# Mutating a minibinder against antibiotic biosynthesis monooxygenase

The target was an antibiotic biosynthesis monooxygenase from Pseudomonadota, and the binder a helical protein of 85 residues.

Target sequence: MYGVMGKMKAQPGKRADLVAILLDATADMPGCRSYIVAEDLNDADAIWITEVWDDEASHKASLTLPDVKAAITKARPLIAGFESQTITRVLGGTGL

Starting binder: SNFSRMKEEIIQILLKNKKAREAALELYSAWTNGEISEEEAYDRFFEVAADVLSENGKSQYWTMLEFMALDFLTEFAKRVERGEQ

Here is the predicted structure of the unmutated complex.
């Protein structure tokens, strides 16, 4: 399995709106095993996203889904930046 | 910043790829001249740049590229116009 994880920053005061957009758009994506959005408890502007996919191709395909593309367009002005981005080989885990 | 470092890494990978340089010049010119829409420039640049990143083992940057494709197109095309390699 293919993992994607990262931390991004919302514009001041926009984190809740950003989270809502991401969760709505990602509820049903082919090949997605897990998609977790979490608020950072120490930085009010930061969110963490942890993703598990069947493979890299499934992740790439998700970025072209109409609902995902619409969400990315709506989310873009709410994003201040990206703090980290990492890919992994997922070996398993509870809930997968 | 980590954001600035990751952006620069992406730009440097794209600068080494002839297909990416040619696509960026074409798309940036067409978009800024009103020949194609912002959405079309976005979609076409993302497709080319995402493939180049994958070929270089940098698919972790696909999400950042997707959210910021027009910013990347603009910065990258300007650097190519200046003769950066």
């Amino acid at each position: 399995m293919y993992g994607v994880m990262g931390k991004m920053k919302a514009q001041p005061g926009k984190r809740a709106d950003l989270v809502a957009i991401l969760l709505d758009a990602t509820a049903d994506m082919p090949g997605c095993r897990s998609y977790i959005v979490a608020e950072d408890l120490n930085d009010a502007d930061a969110i963490w996203i942890t993703e598990v996919w069947d493979d890299e191709a499934s992740h790439k395909a998700s970025l072209t889904l109409p609902d995902v593309k619409a969400a990315i367009t709506k989310a873009r002005p709410l994003i201040a930046g990206f703090e980290s981005q990492t890919i992994t080989r997922v070996l398993g885990g509870t809930g997968l | 910043s980590n954001f600035s470092r990751m952006k620069e890494e992406i730009i440097q990978i794209l600068l080494k790829n002839k297909k990416a340089r040619e696509a960026a010049l074409e798309l940036y010119s067409a978009w800024t001249n009103g020949e194609i829409s912002e959405e079309e420039a976005y979609d076409r640049f993302f497709e080319v740049a995402a493939d180049v990143l994958s070929e270089n083992g940098k698919s972790q940057y696909w999400t950042m590229l997707e959210f910021m494709a027009l910013d990347f197109l603009t910065e990258f095309a300007k650097r190519v116009e200046r003769g950066e390699q």

The target's site combined a strand running from G81 to I87, hydrophobic residues such as L63, I72 and I79, and charged helix residues including E56, K60, K69 and R76. All structures were computed and all binding outcomes inferred from them, with nothing measured.

## Step 1: A to S at position 50, M to I at position 64

This pair was predicted to boost binding and entered the parent sequence, the best design so far. In binder helix 4, I64 kept methionine's contact with target F82 and added Q85, while S50 in helix 3 grazed target K60. Branched isoleucine may have fitted the strand more snugly, though neither mutation was tested alone.

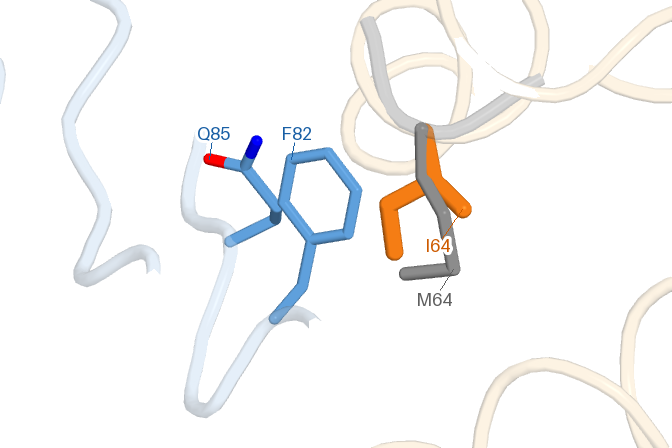
M to I at binder position 64 beside target F82 and Q85, with the old side chain gray, the new orange and target residues blue. Each close-up shows one of several predicted models, with close polar atoms joined by dashes; the text goes by what most predictions agree on, which may be fewer bonds.

## Step 2: F to L at position 3, M to R at position 6, E to W at position 38

The result was a far poorer predicted binder. In helix 1, L3 still touched target F82 but lost G81 and a backbone hydrogen bond. R6 traded methionine's packing along target F82 to S84 for hydrogen bonds to Q85 and the E83 backbone, perhaps a poor exchange. Position 38 stayed off the interface.

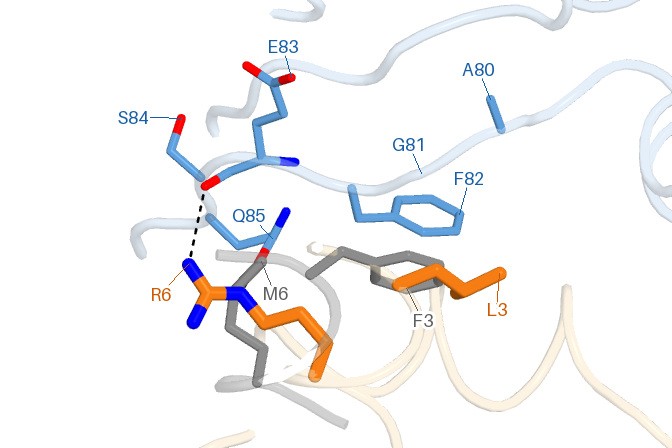
M to R at position 6 and F to L at position 3, beside target A80 to Q85.

## Step 3: Q to L at position 60

This mutation was predicted to be harmless but no improvement, so it was not kept. Leucine lay against target T86 and I87 as glutamine had, losing only Q85.

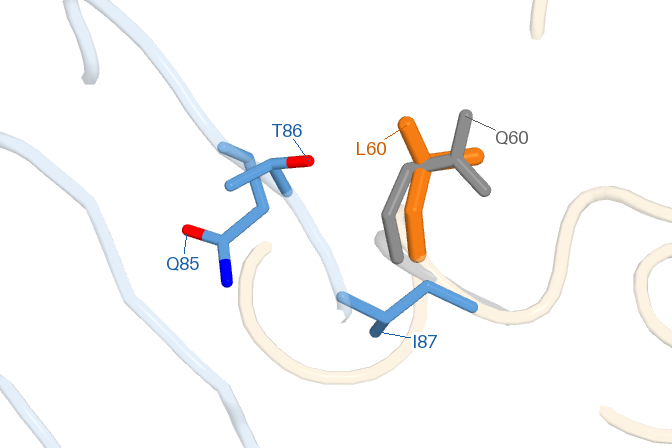
Q to L at position 60, beside target Q85, T86 and I87.

## Step 4: F to Q at position 67

The design was predicted to bind much worse. Binder F67 had nestled among target M8, L22, I72, I79 and F82, and glutamine no longer reached M8 or L22. A smaller, polar side chain probably left this greasy pocket underfilled.

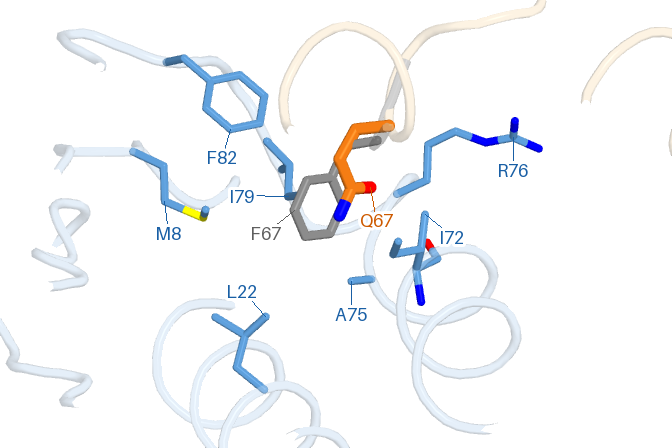
F to Q at position 67, among target M8, L22, I72, I79 and F82.

## Step 5: Y to L at position 42, W to R at position 62

Together these were predicted to diminish binding sharply. Binder W62 had covered target E56, K60 and L63; arginine formed a salt bridge with E56 and retained K60 but left L63. Position 42 shifted from brushing target I72 to resting on R76, and binder D51 lost its salt bridge to target K60.

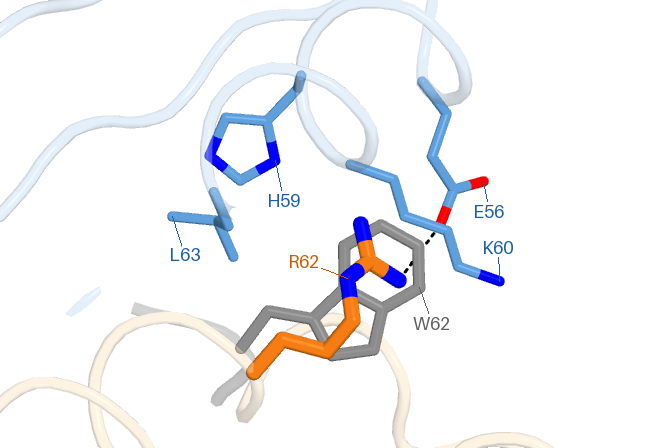
W to R at position 62, beside target E56, H59, K60 and L63.

## Step 6: F to D at position 3, Y to L at position 42, K to L at position 58

This trio made a better predicted binder and became the parent sequence. D3 gave up packing against target F82 but preserved the G81 contact and the backbone pairing with F82, and added a side-chain hydrogen bond to that backbone. An exposed strand edge may suit such a small polar group. L42 only skimmed target R76 and position 58 stayed clear, but the credit could not be divided.

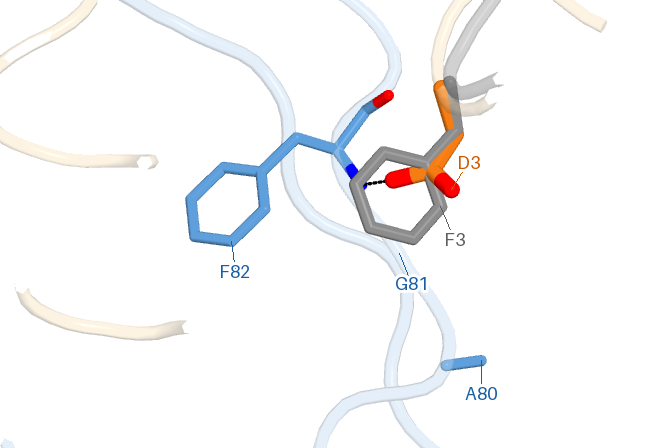
F to D at position 3, beside target A80, G81 and F82.

## Step 7: M to F at position 6, D to T at position 51, I to V at position 64

The combination was predicted to be harmful. F6 retained target E83 and S84 but lost F82, and neutral T51 could not sustain aspartate's salt bridge with target K60. V64 kept isoleucine's partners, target F82 and Q85, so the other mutations seemed likelier causes.

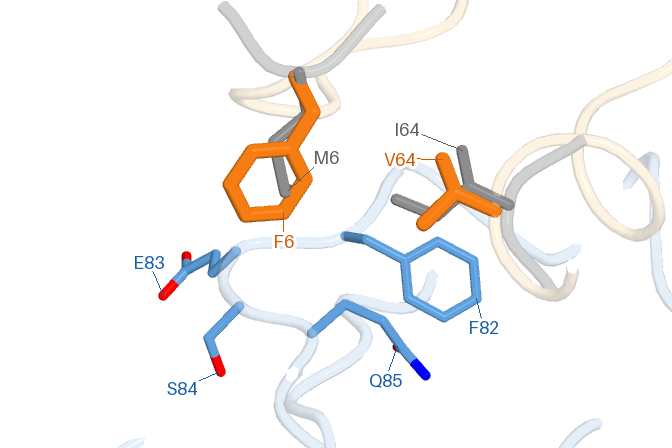
M to F at position 6 and I to V at position 64, beside target F82 to Q85.

## Step 8: N to V at position 2, D to Y at position 43, E to R at position 66

This variant was predicted to bind far worse. V2 lost asparagine's hydrogen bond to the target E83 backbone. Y43 leaned on target T64 and K69 in place of a salt bridge to K69, and binder E39 lost its own bridge there. R66 still touched target L63 and I72 and bonded to the L63 backbone, but its positive charge may have been unwelcome near target K69 and R76.

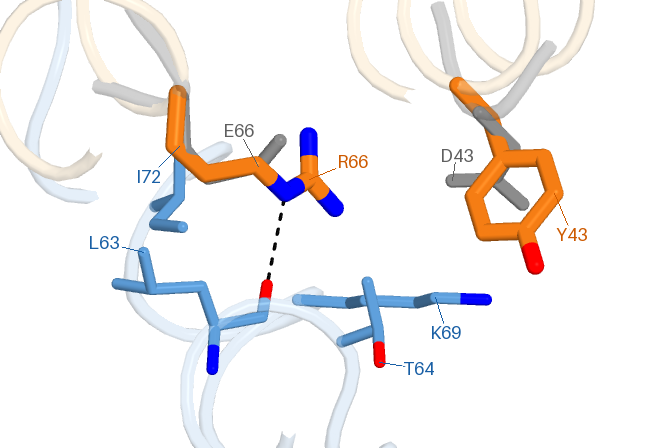
E to R at position 66 and D to Y at position 43, beside target L63, T64, K69 and I72.

## Step 9: Q to L at position 60

On the newer parent sequence, this mutation was predicted to be very harmful. Glutamine had rested on target T86 and I87; with leucine, the complex could not be modelled reliably, leaving no contacts to explain the drop. The contrast with step 3 suggested that tolerance depended on the surrounding sequence.

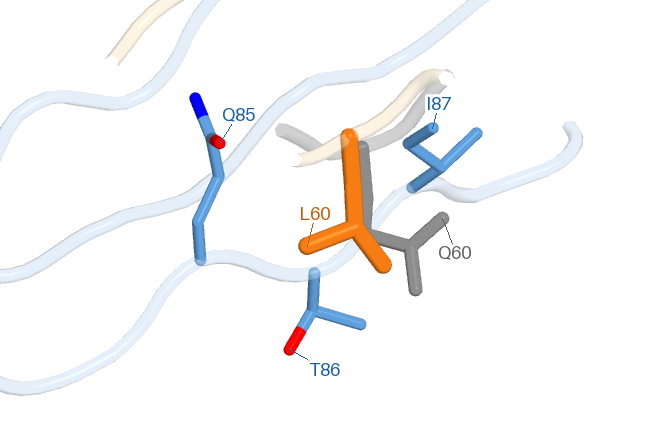
Q to L at position 60, with target Q85, T86 and I87.

## Step 10: L to K at position 70

Lysine was predicted to diminish binding. Binder L70 had lain against target R76, which K70 scarcely reached. Leucine can cover arginine's hydrocarbon stem, whereas lysine probably met repulsion from its charged tip.

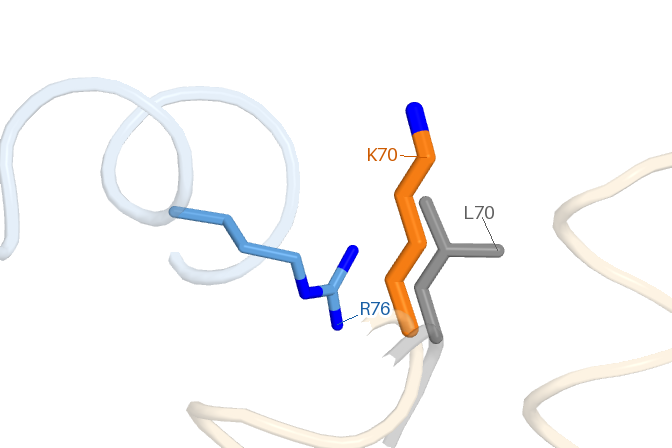
L to K at position 70, beside target R76.

## Step 11: W to L at position 62

This gave a poorer predicted binder. Leucine held on to target K60 but lost E56, and new hydrogen bonds from binder S54 and S59 evidently did not compensate. Tryptophan's broad ring may have been needed to span both residues.

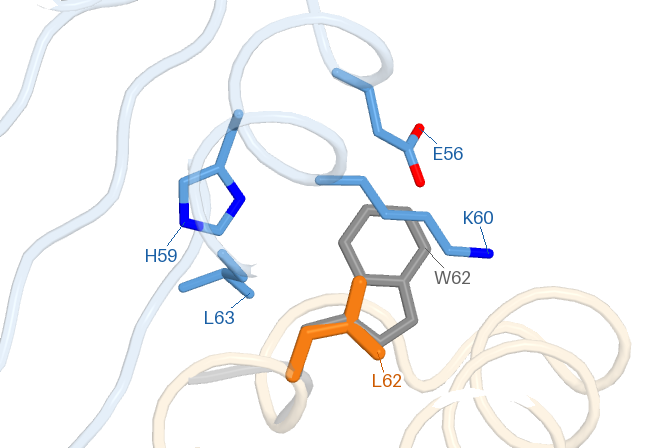
W to L at position 62, beside target E56, H59, K60 and L63.

## Step 12: E to Q at position 66

The mutation was predicted to be helpful and joined the parent sequence. Glutamate had packed against target L63 and I72; glutamine instead hydrogen-bonded to the L63 backbone, while the main-chain bond to target R76 persisted. An amide can donate a hydrogen bond that glutamate cannot. R66 had also bonded to that backbone in step 8, so neutrality may have mattered too.

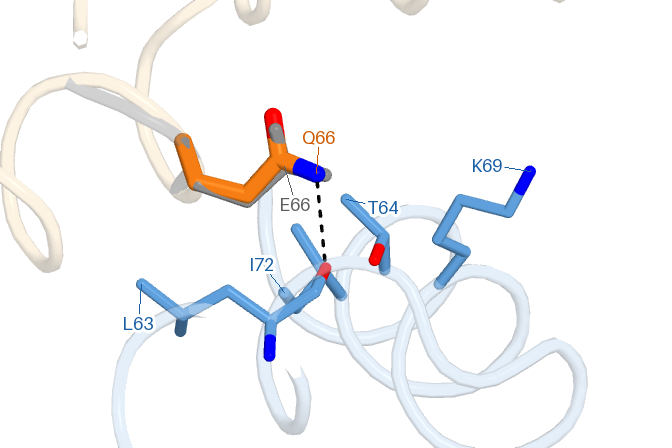
E to Q at position 66, among target L63, T64, K69 and I72.

## Step 13: S to Q at position 54, V to L at position 80

Predicted binding was essentially unchanged, and neither mutation was retained. Binder S54 had grazed target K60, and the longer glutamine hydrogen-bonded to E56, perhaps too exposed to solvent to gain much. Position 80 remained away from the target.

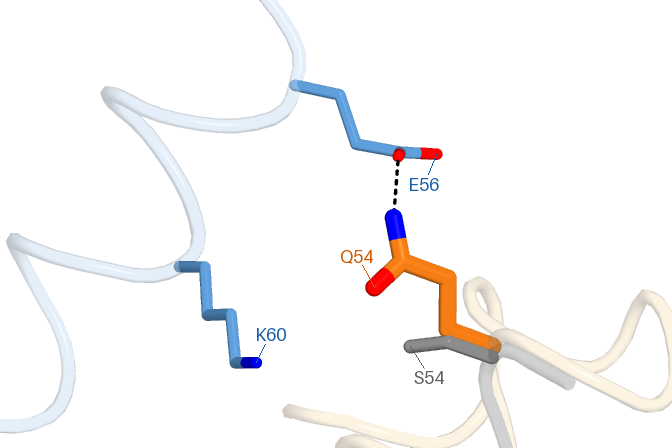
S to Q at position 54, beside target E56 and K60.

## Step 14: E to K at position 39, D to R at position 51

These charge reversals in helix 3 were predicted to diminish binding greatly. Binder E39 and D51 had formed salt bridges with target K69 and K60 respectively, and neither replacement held any contact. Repulsion from those lysines was a likely cause.

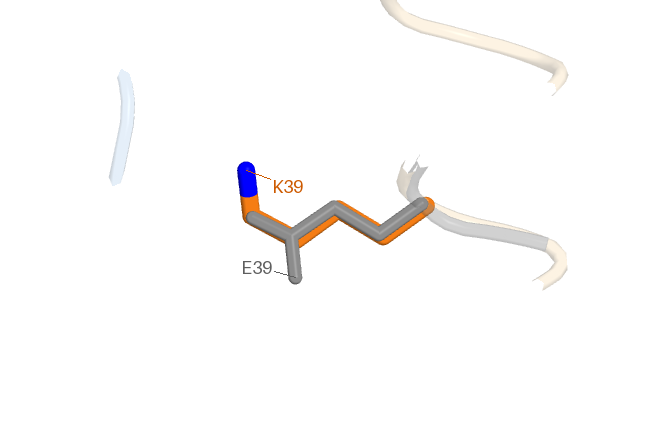
E to K at position 39, with the old binder laid onto the new pose and no target residue near enough to draw.

## Step 15: T to K at position 32

This change was predicted to be neutral and was not adopted. Neither side chain, in binder helix 2, engaged the target.

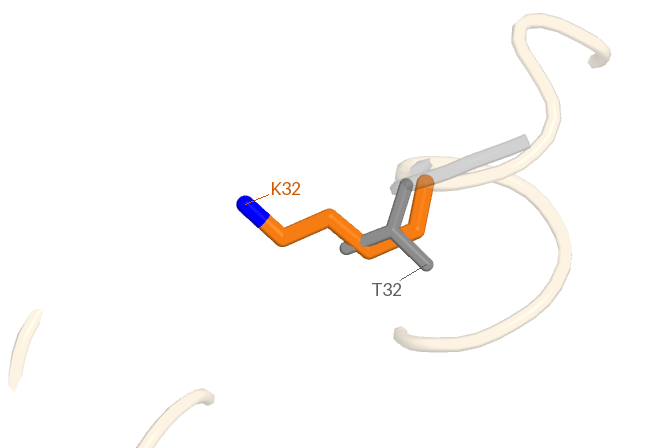
T to K at position 32, with no target residue near enough to draw.

## Step 16: W to R at position 62

With this mutation alone, the design was predicted to bind worse. Arginine replaced tryptophan's packing on target E56 with a salt bridge and touched K60 and L63, while binder S50 lost its hydrogen bond to K60. As with leucine, losing the broad ring seemed costly.

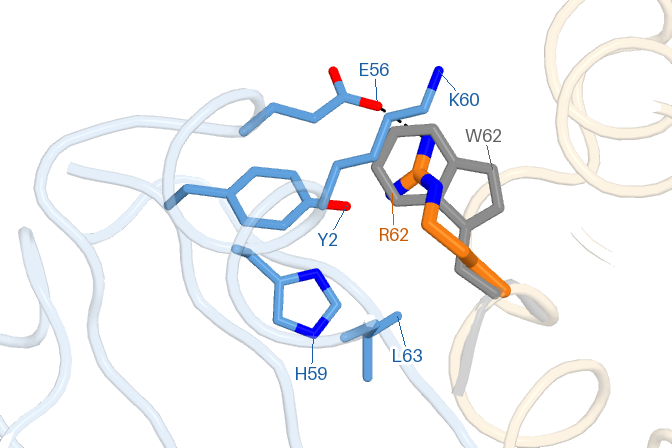
W to R at position 62, with target Y2, E56, H59, K60 and L63.

## The final design

The best design carried the mutations of steps 1, 6 and 12. It was predicted to bind far better than the start, with a confidently modelled interface.

Final binder: SNDSRMKEEIIQILLKNKKAREAALELYSAWTNGEISEEEALDRFFEVASDVLSENGLSQYWTILQFMALDFLTEFAKRVERGEQ

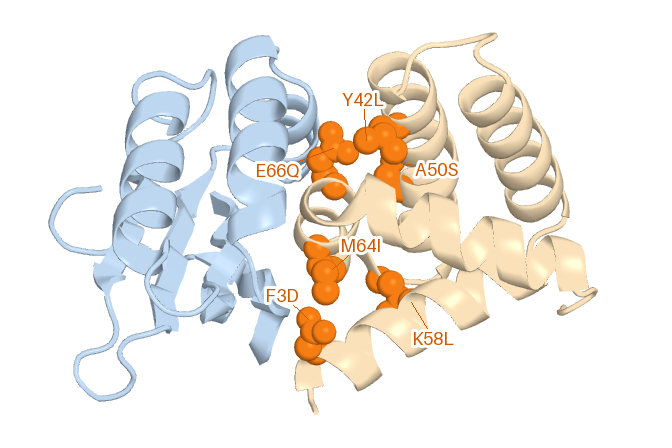
The final complex, with the target pale blue, the binder pale orange and side chains that differ from the start as orange spheres.

## What this target wants

In binder helix 4, single mutations showed that the predictions favored aromatic F67 in the pocket by target M8 and L22, broad W62 across target E56 and K60, and nonpolar L70 against target R76. They also favored neutral Q66 bonding to the target L63 backbone, and Q60 was safer than leucine.

Combined mutations gave less certain support to acidic binder residues at 39, 43 and 51, facing target K69 and K60. The same held for binder N2 and D3 bonding to the target strand's backbone, with M6 and I64 packed against target F82.

The predictions disfavored positive charges facing the target's lysines and R76, and giving up the aromatic rings at binder positions 62 and 67, even for a new salt bridge.